The target is Immunity protein 70 of a polymorphic toxin system from Pseudomonadota, possibly a single domain of it.

Target sequence: MGIGIQLGRVTDEIGSSDFLYAFFSTITGNLEPDGWGSRFPIIMKQFYTGCVQKSDAAAALSEMHVIRTELAEMPPAHAIWSLDDRAQRPPWGDDIAPEIDSLGTYFVTAHGRDLITLLIDVLEALQEGEDTSARIVDY

Starting binder sequence: EIYLSLAKIPGGKYLSKKLLEEDGVFKILEEKEVDEEEAKRIVEEFNKNVPEEEKVYSLFFFRRLPPQ

Structure prediction before any mutation:
Amino acid sequence: MGIGIQLGRVTDEIGSSDFLYAFFSTITGNLEPDGWGSRFPIIMKQFYTGCVQKSDAAAALSEMHVIRTELAEMPPAHAIWSLDDRAQRPPWGDDIAPEIDSLGTYFVTAHGRDLITLLIDVLEALQEGEDTSARIVDY
Amino acid sequence: EIYLSLAKIPGGKYLSKKLLEEDGVFKILEEKEVDEEEAKRIVEEFNKNVPEEEKVYSLFFFRRLPPQ
């Protein structure tokens, strides 16, 4: 079972639900000392668990820019695969591409796309285009 | 149209939402935190009302509910 991001009739692949949860766990564990969604409520509470409306696209995009900037300052070792089990490590262990030198580029989709860039691109398209929402869906 | 979403959140819990979709705009009708056993029951109930090829086999999904 796979997870994708849907805008209009286009769905871009992300990966497994565990991979998606790892990305959001990494945000909370490194950037949200007051808990899940305390700094990034639209990304963490709306987008992750459903959809973002066009009317919230600008705010969601602002949150993603902060996330990208701050994760880019952190080493890959700070990735958190599950907030529920901080000892859990990624299935690939230490076998990561040498060009991945921060959490800003650490999360790569099943099709080799930078996840943060994908999310930002979708939110920009939602803001600028005709579609009314962006959705994270199972497919 | 009514949509149901389910996703893992911290603490071994899940966030369940029902959303009303009208003209591409979603409004939250219901939102609750549930434990894993209730999340499994939610999936079981969803699966009763859909054909085999549309069944969900995980605790993460965003799906339209069939009309009753």

All structures and outcomes below are computed predictions, and none has been measured experimentally.

## Variant 1: positions 24 and 26

With G24->Q and F26->V, the binder is expected to be much weaker. In the parent sequence, the loop residue G24 hydrogen-bonds through its backbone to target T132, while F26, on the third strand, lies against target C51, S133 and R135. The variant cannot be placed reliably on the target, so either mutation could be responsible.

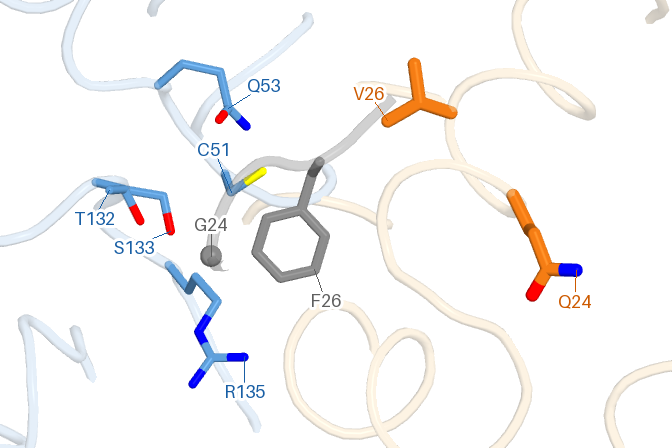
G24->Q and F26->V are overlaid on the parent pose near target C51, T132 and R135, with old side chains gray, new ones orange and target residues blue. Only one of the repeated predictions is pictured each time, with dashes for its possible hydrogen bonds; the text goes by what most predictions agree on, which may be fewer bonds.

## Variant 2: positions 25 and 62

V25->Y with F62->A underperforms badly in silico. V25 only grazes the target, but F62, on the fourth strand, rests against target G50, R135 and V137 and forms a backbone hydrogen bond to D138. No dependable complex emerges. Alanine may leave this site underfilled, although the bulky tyrosine could also interfere.

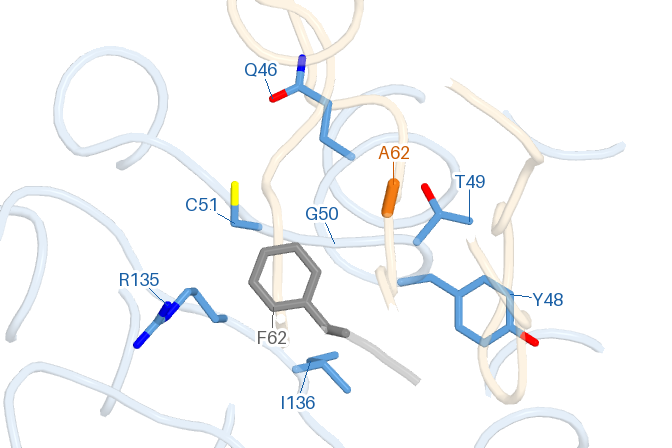
F62->A is overlaid on the parent pose near target G50, R135 and I136.

## Variant 3: positions 3 and 25

Predicted affinity falls with Y3->E and V25->Q. On the first strand, E3 turns a faint contact with target R135 into a salt bridge, while Q25 makes no lasting contact. Elsewhere, binder K8 loses its salt bridge to target D84, F61 and R63 stop packing against target D138, and binder R64 comes near the like-charged R135. These costs apparently outweigh the new ion pair.

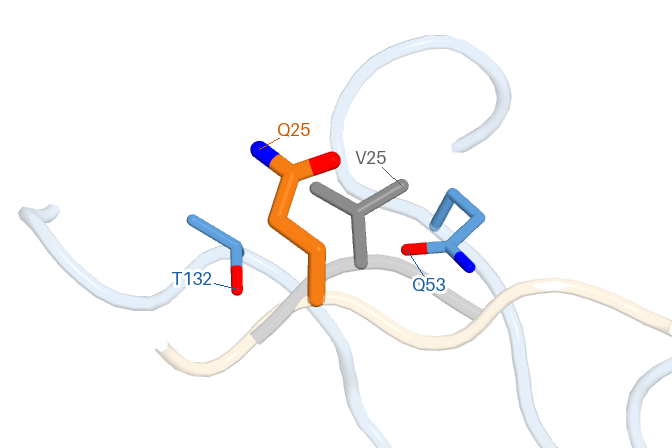
V25->Q is shown with target Q53 and T132.

## Variant 4: positions 23 and 26

The pairing of D23->E and F26->E comes out behind in the prediction. E23 gives up a marginal contact with target T132. E26 keeps touching target C51 and forms a salt bridge with R135, but loses the S133 contact and the backbone hydrogen bond to Q53. Packing against target D138 also recedes, so a charge partner for R135 again seems insufficient compensation.

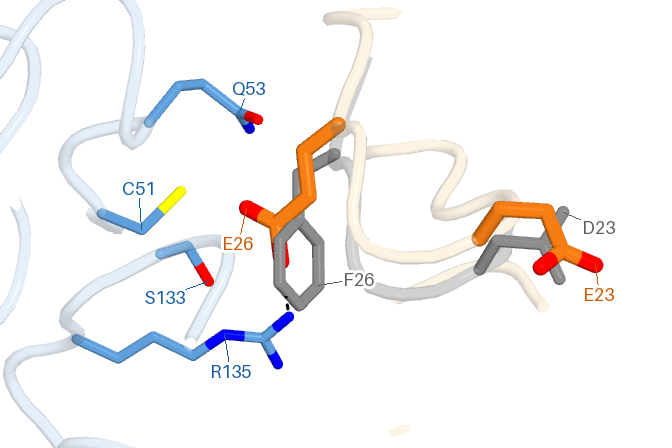
F26->E and D23->E are shown with target C51, Q53, S133 and R135.

## Variant 5: positions 61 and 63

Together, F61->H and R63->E are expected to hurt binding. Both parent residues lie against target D138, with R63 forming a salt bridge, whereas their replacements scarcely reach it. Between them, binder F62 loses its backbone hydrogen bond to D138 and its contact with V137. Placing an acid beside an acid plausibly loosens the whole fourth strand.

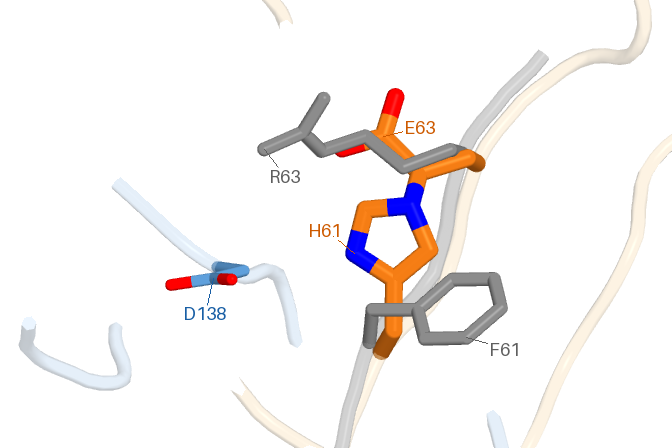
R63->E and F61->H are shown with target D138.

## Variant 6: positions 15 and 24

L15->F and G24->R lower predicted affinity sharply. In the parent sequence, L15 on the second strand touches target T49, and G24 bonds to target T132. The variant has no trustworthy pose. Since glycine adopts backbone angles that other residues find difficult, this second setback involving G24 may reflect a strained loop.

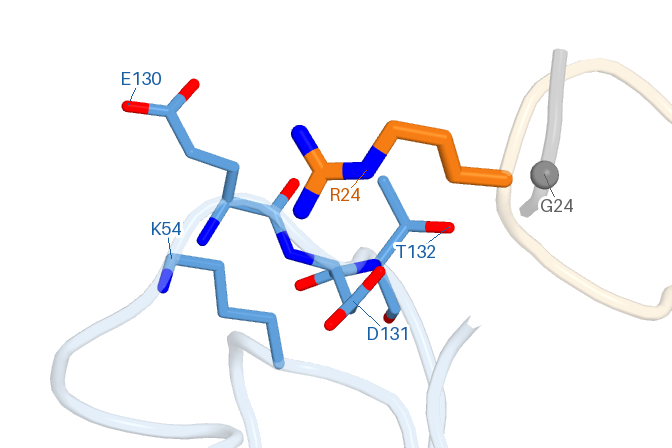
G24->R is overlaid on the parent pose near target E130, D131 and T132.

## Variant 7: positions 8 and 25

A binder carrying K8->T and V25->E is expected to be weaker. T8 preserves the packing against target Y21 and the backbone hydrogen bond to Y48, but cannot reproduce the lysine's salt bridge with D84. E25 merely brushes target Q53. The missing ion pair is the most visible cost, though its effect is not isolated.

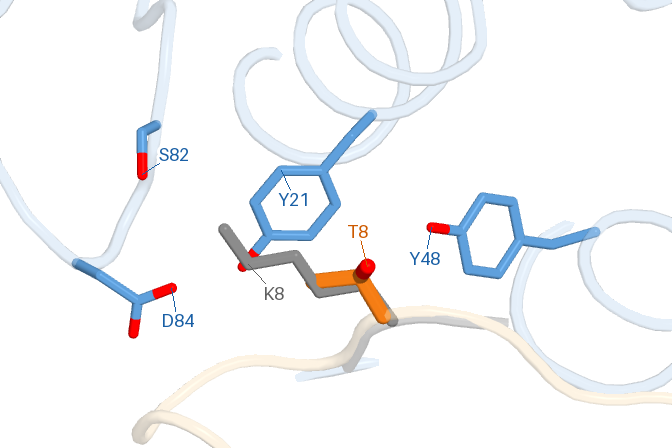
K8->T is shown with target Y21, Y48 and D84.

## Variant 8: positions 8 and 11

K8->V combined with G11->R underperforms in silico. Like threonine, valine retains the contacts with target Y21 and Y48 and forfeits the salt bridge to D84. In the adjoining loop, R11 keeps the glycine's backbone hydrogen bond to D84, but its positive charge supplies no replacement bridge.

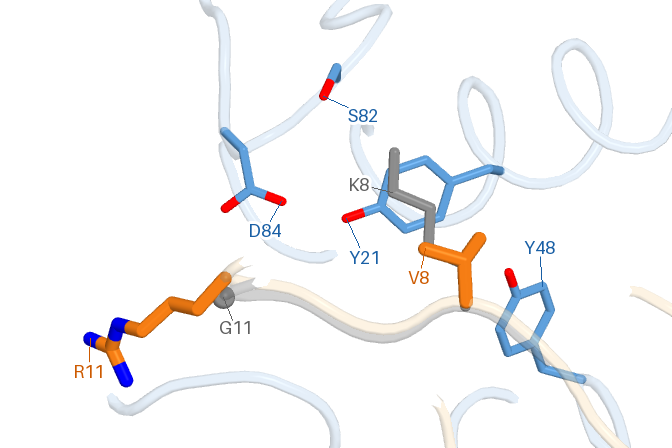
K8->V and G11->R are shown with target Y21, Y48 and D84.

## Variant 9: positions 62 and 63

Introducing F62->I and R63->K is expected to hurt. The mutations preserve hydrophobicity and positive charge, yet the complex becomes too uncertain for contacts to be assigned. The parent pair covers target G50, R135, V137 and D138, and this patch may depend on side-chain shape as well as chemical class.

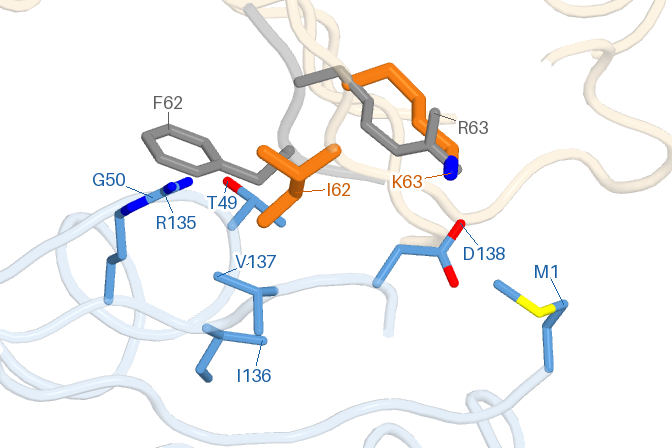
F62->I and R63->K are shown with target G50, R135, V137 and D138.

## Variant 10: positions 8 and 24

With K8->N and G24->S, predicted affinity drops steeply, and no reliable pose remains. Asparagine removes the charge that pairs with target D84, and serine alters the loop beside target T132. Even a small side chain at position 24 thus accompanies a large loss, though always alongside another mutation.

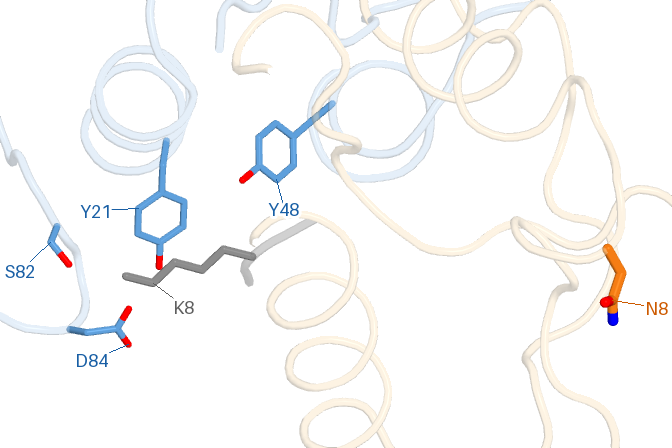
K8->N is overlaid on the parent pose near target Y21, Y48 and D84.

## Variant 11: positions 15 and 62

L15->F with F62->N comes out far ahead in the prediction and becomes the parent sequence. F15 extends the leucine's contact with target T49 to W36 and K45. N62 keeps the V137 contact and the backbone bond to D138, and adds hydrogen bonds to the backbones of target G50 and I136. Its short amide seems well suited to bridging these two segments, although the gain belongs to the pair of mutations.

The surrounding interface also adjusts. Binder Y3 settles against target R135, I9 reaches target W36, and the hydrogen bond from binder S5 shifts from target T49 to G50. G24 loses its bond to target T132, suggesting that this bond is dispensable.

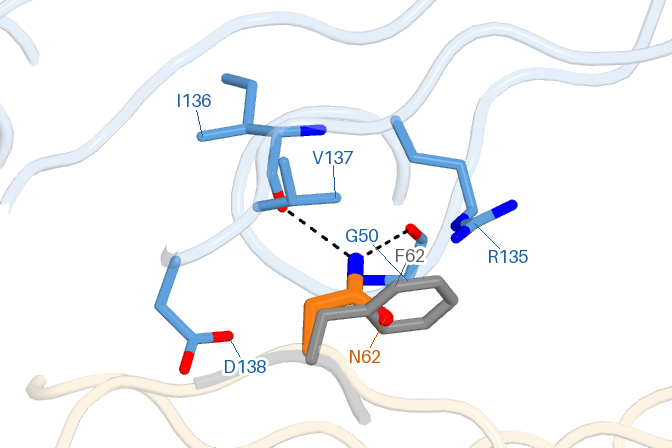
F62->N is shown with target G50, I136, V137 and D138.

## Variant 12: positions 8 and 62

K8->R and N62->Q yield what is expected to be a much weaker binder. R8 keeps the contacts with target Y21 and Y48 and finds a salt bridge with D18. Q62, one methylene longer than asparagine, hydrogen-bonds to target R135 instead of the G50 and I136 backbones, and binder Y3 loses its packing on R135. The reach of the amide therefore appears to matter.

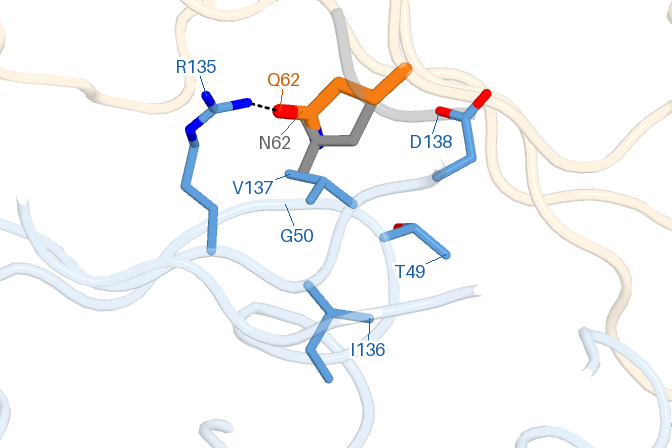
N62->Q is shown with target G50, R135, I136 and D138.

## Variant 13: positions 3 and 17

The combination of Y3->D and K17->Y falls far behind in the prediction. Aspartate removes the ring lying against target R135, while tyrosine replaces the flexible second-strand lysine that hydrogen-bonds to the backbones of target K45 and T49. Either loss could matter, and without a credible pose they cannot be separated.

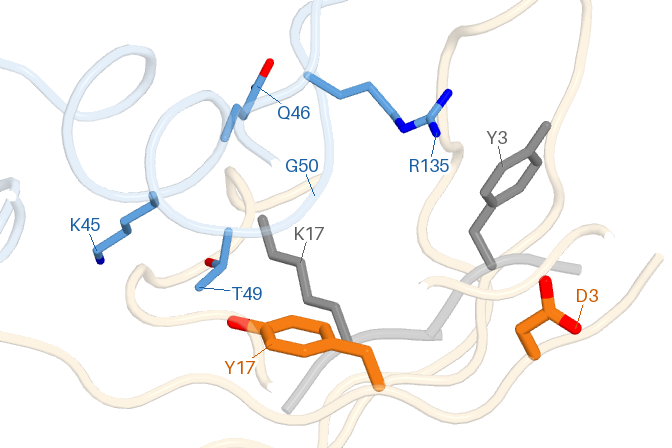
K17->Y and Y3->D are overlaid on the parent pose near target K45, T49 and R135.

## Variant 14: positions 15 and 26

F15->R with F26->V outperforms the parent sequence in silico, and both mutations are carried forward. R15 makes only glancing contact with target T49 and none with W36 or K45. V26 keeps the contacts with target C51 and Q53, including the backbone bond, but releases S133. Binder E21 now hydrogen-bonds to S133 and forms a salt bridge with target R135, perhaps because the smaller valine leaves it room. Binder F61 also regains target D138.

In hindsight, the ring at position 15 is not essential, and G24->Q becomes the likelier liability in variant 1, although the background differs.

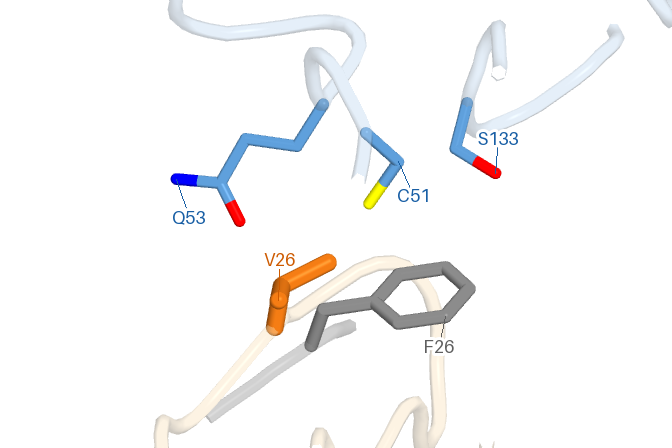
F26->V is shown with target C51, Q53 and S133.

## Variant 15: positions 26 and 62

Predicted affinity falls substantially with V26->F and N62->M. The restored F26 again covers target S133 and R135. M62 lies against target G50 and R135 and retains the backbone bond to D138, but cannot make the amide's hydrogen bonds. Binder Y3 and L19 also lose contact with target R135 and G50, respectively. Nonpolar bulk seems a poor substitute for those bonds, though both mutations may contribute.

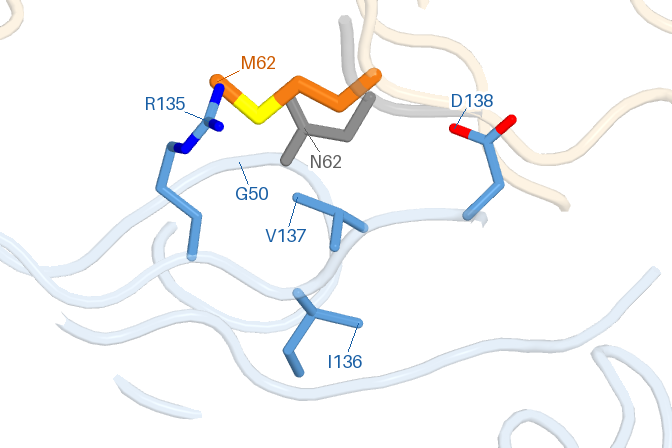
N62->M is shown with target G50, R135, I136 and D138.

## Variant 16: positions 10 and 62

P10->V and N62->Y are expected to hurt considerably. In the loop after the first strand, V10 still touches target L83 but loses the proline's contact with W36. Y62 rests against target R135 and V137 without bonding to G50 or I136, and binder Y3 again leaves R135. The recurring pattern suggests that larger residues at position 62 compete with Y3 for this arginine.

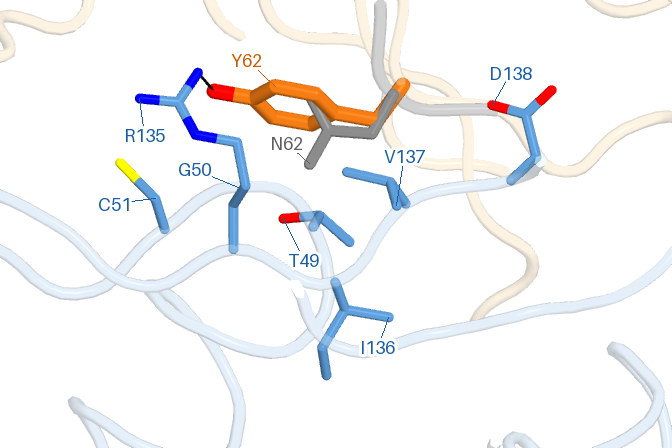
N62->Y is shown with target G50, R135, I136 and V137.

## The final design and the target's preferences

Variant 14 is the best design overall. It differs from the start by L15->R, F26->V and F62->N, has a confidently modelled interface, and is expected to be a much stronger binder.

Final binder sequence: EIYLSLAKIPGGKYRSKKLLEEDGVVKILEEKEVDEEEAKRIVEEFNKNVPEEEKVYSLFFNRRLPPQ

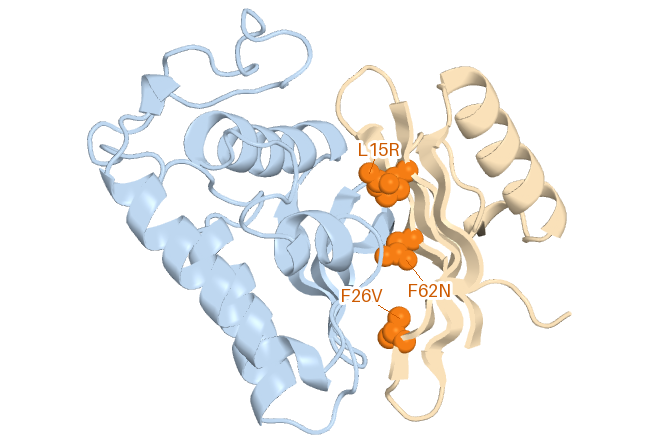
The final complex is shown with the target pale blue, the binder pale orange and the changed side chains as orange spheres.

The predictions most clearly favor asparagine at binder position 62, where it bonds to the backbones of target G50 and I136. Beside it, they favor F61 and a positive R63 against target D138. The untested F60 provides a hydrophobic contact with target I3, L20, I136 and V137. Around target R135, the favored arrangement combines an aromatic Y3, an acidic E21 and a compact V26 against target C51 and Q53.

Elsewhere, the preferred design keeps K8 against target Y21 and Y48, P10 against target W36 and L83, and K17 bonded to the backbones of target K45 and T49. Position 15 appears permissive, whereas G24 is best retained, possibly for the shape of its loop.

Because every variant carries two mutations, these preferences remain inferences. The predictions disfavor longer or nonpolar replacements for N62, an acid facing target D138, and new salt bridges that come at the expense of existing packing and backbone hydrogen bonds.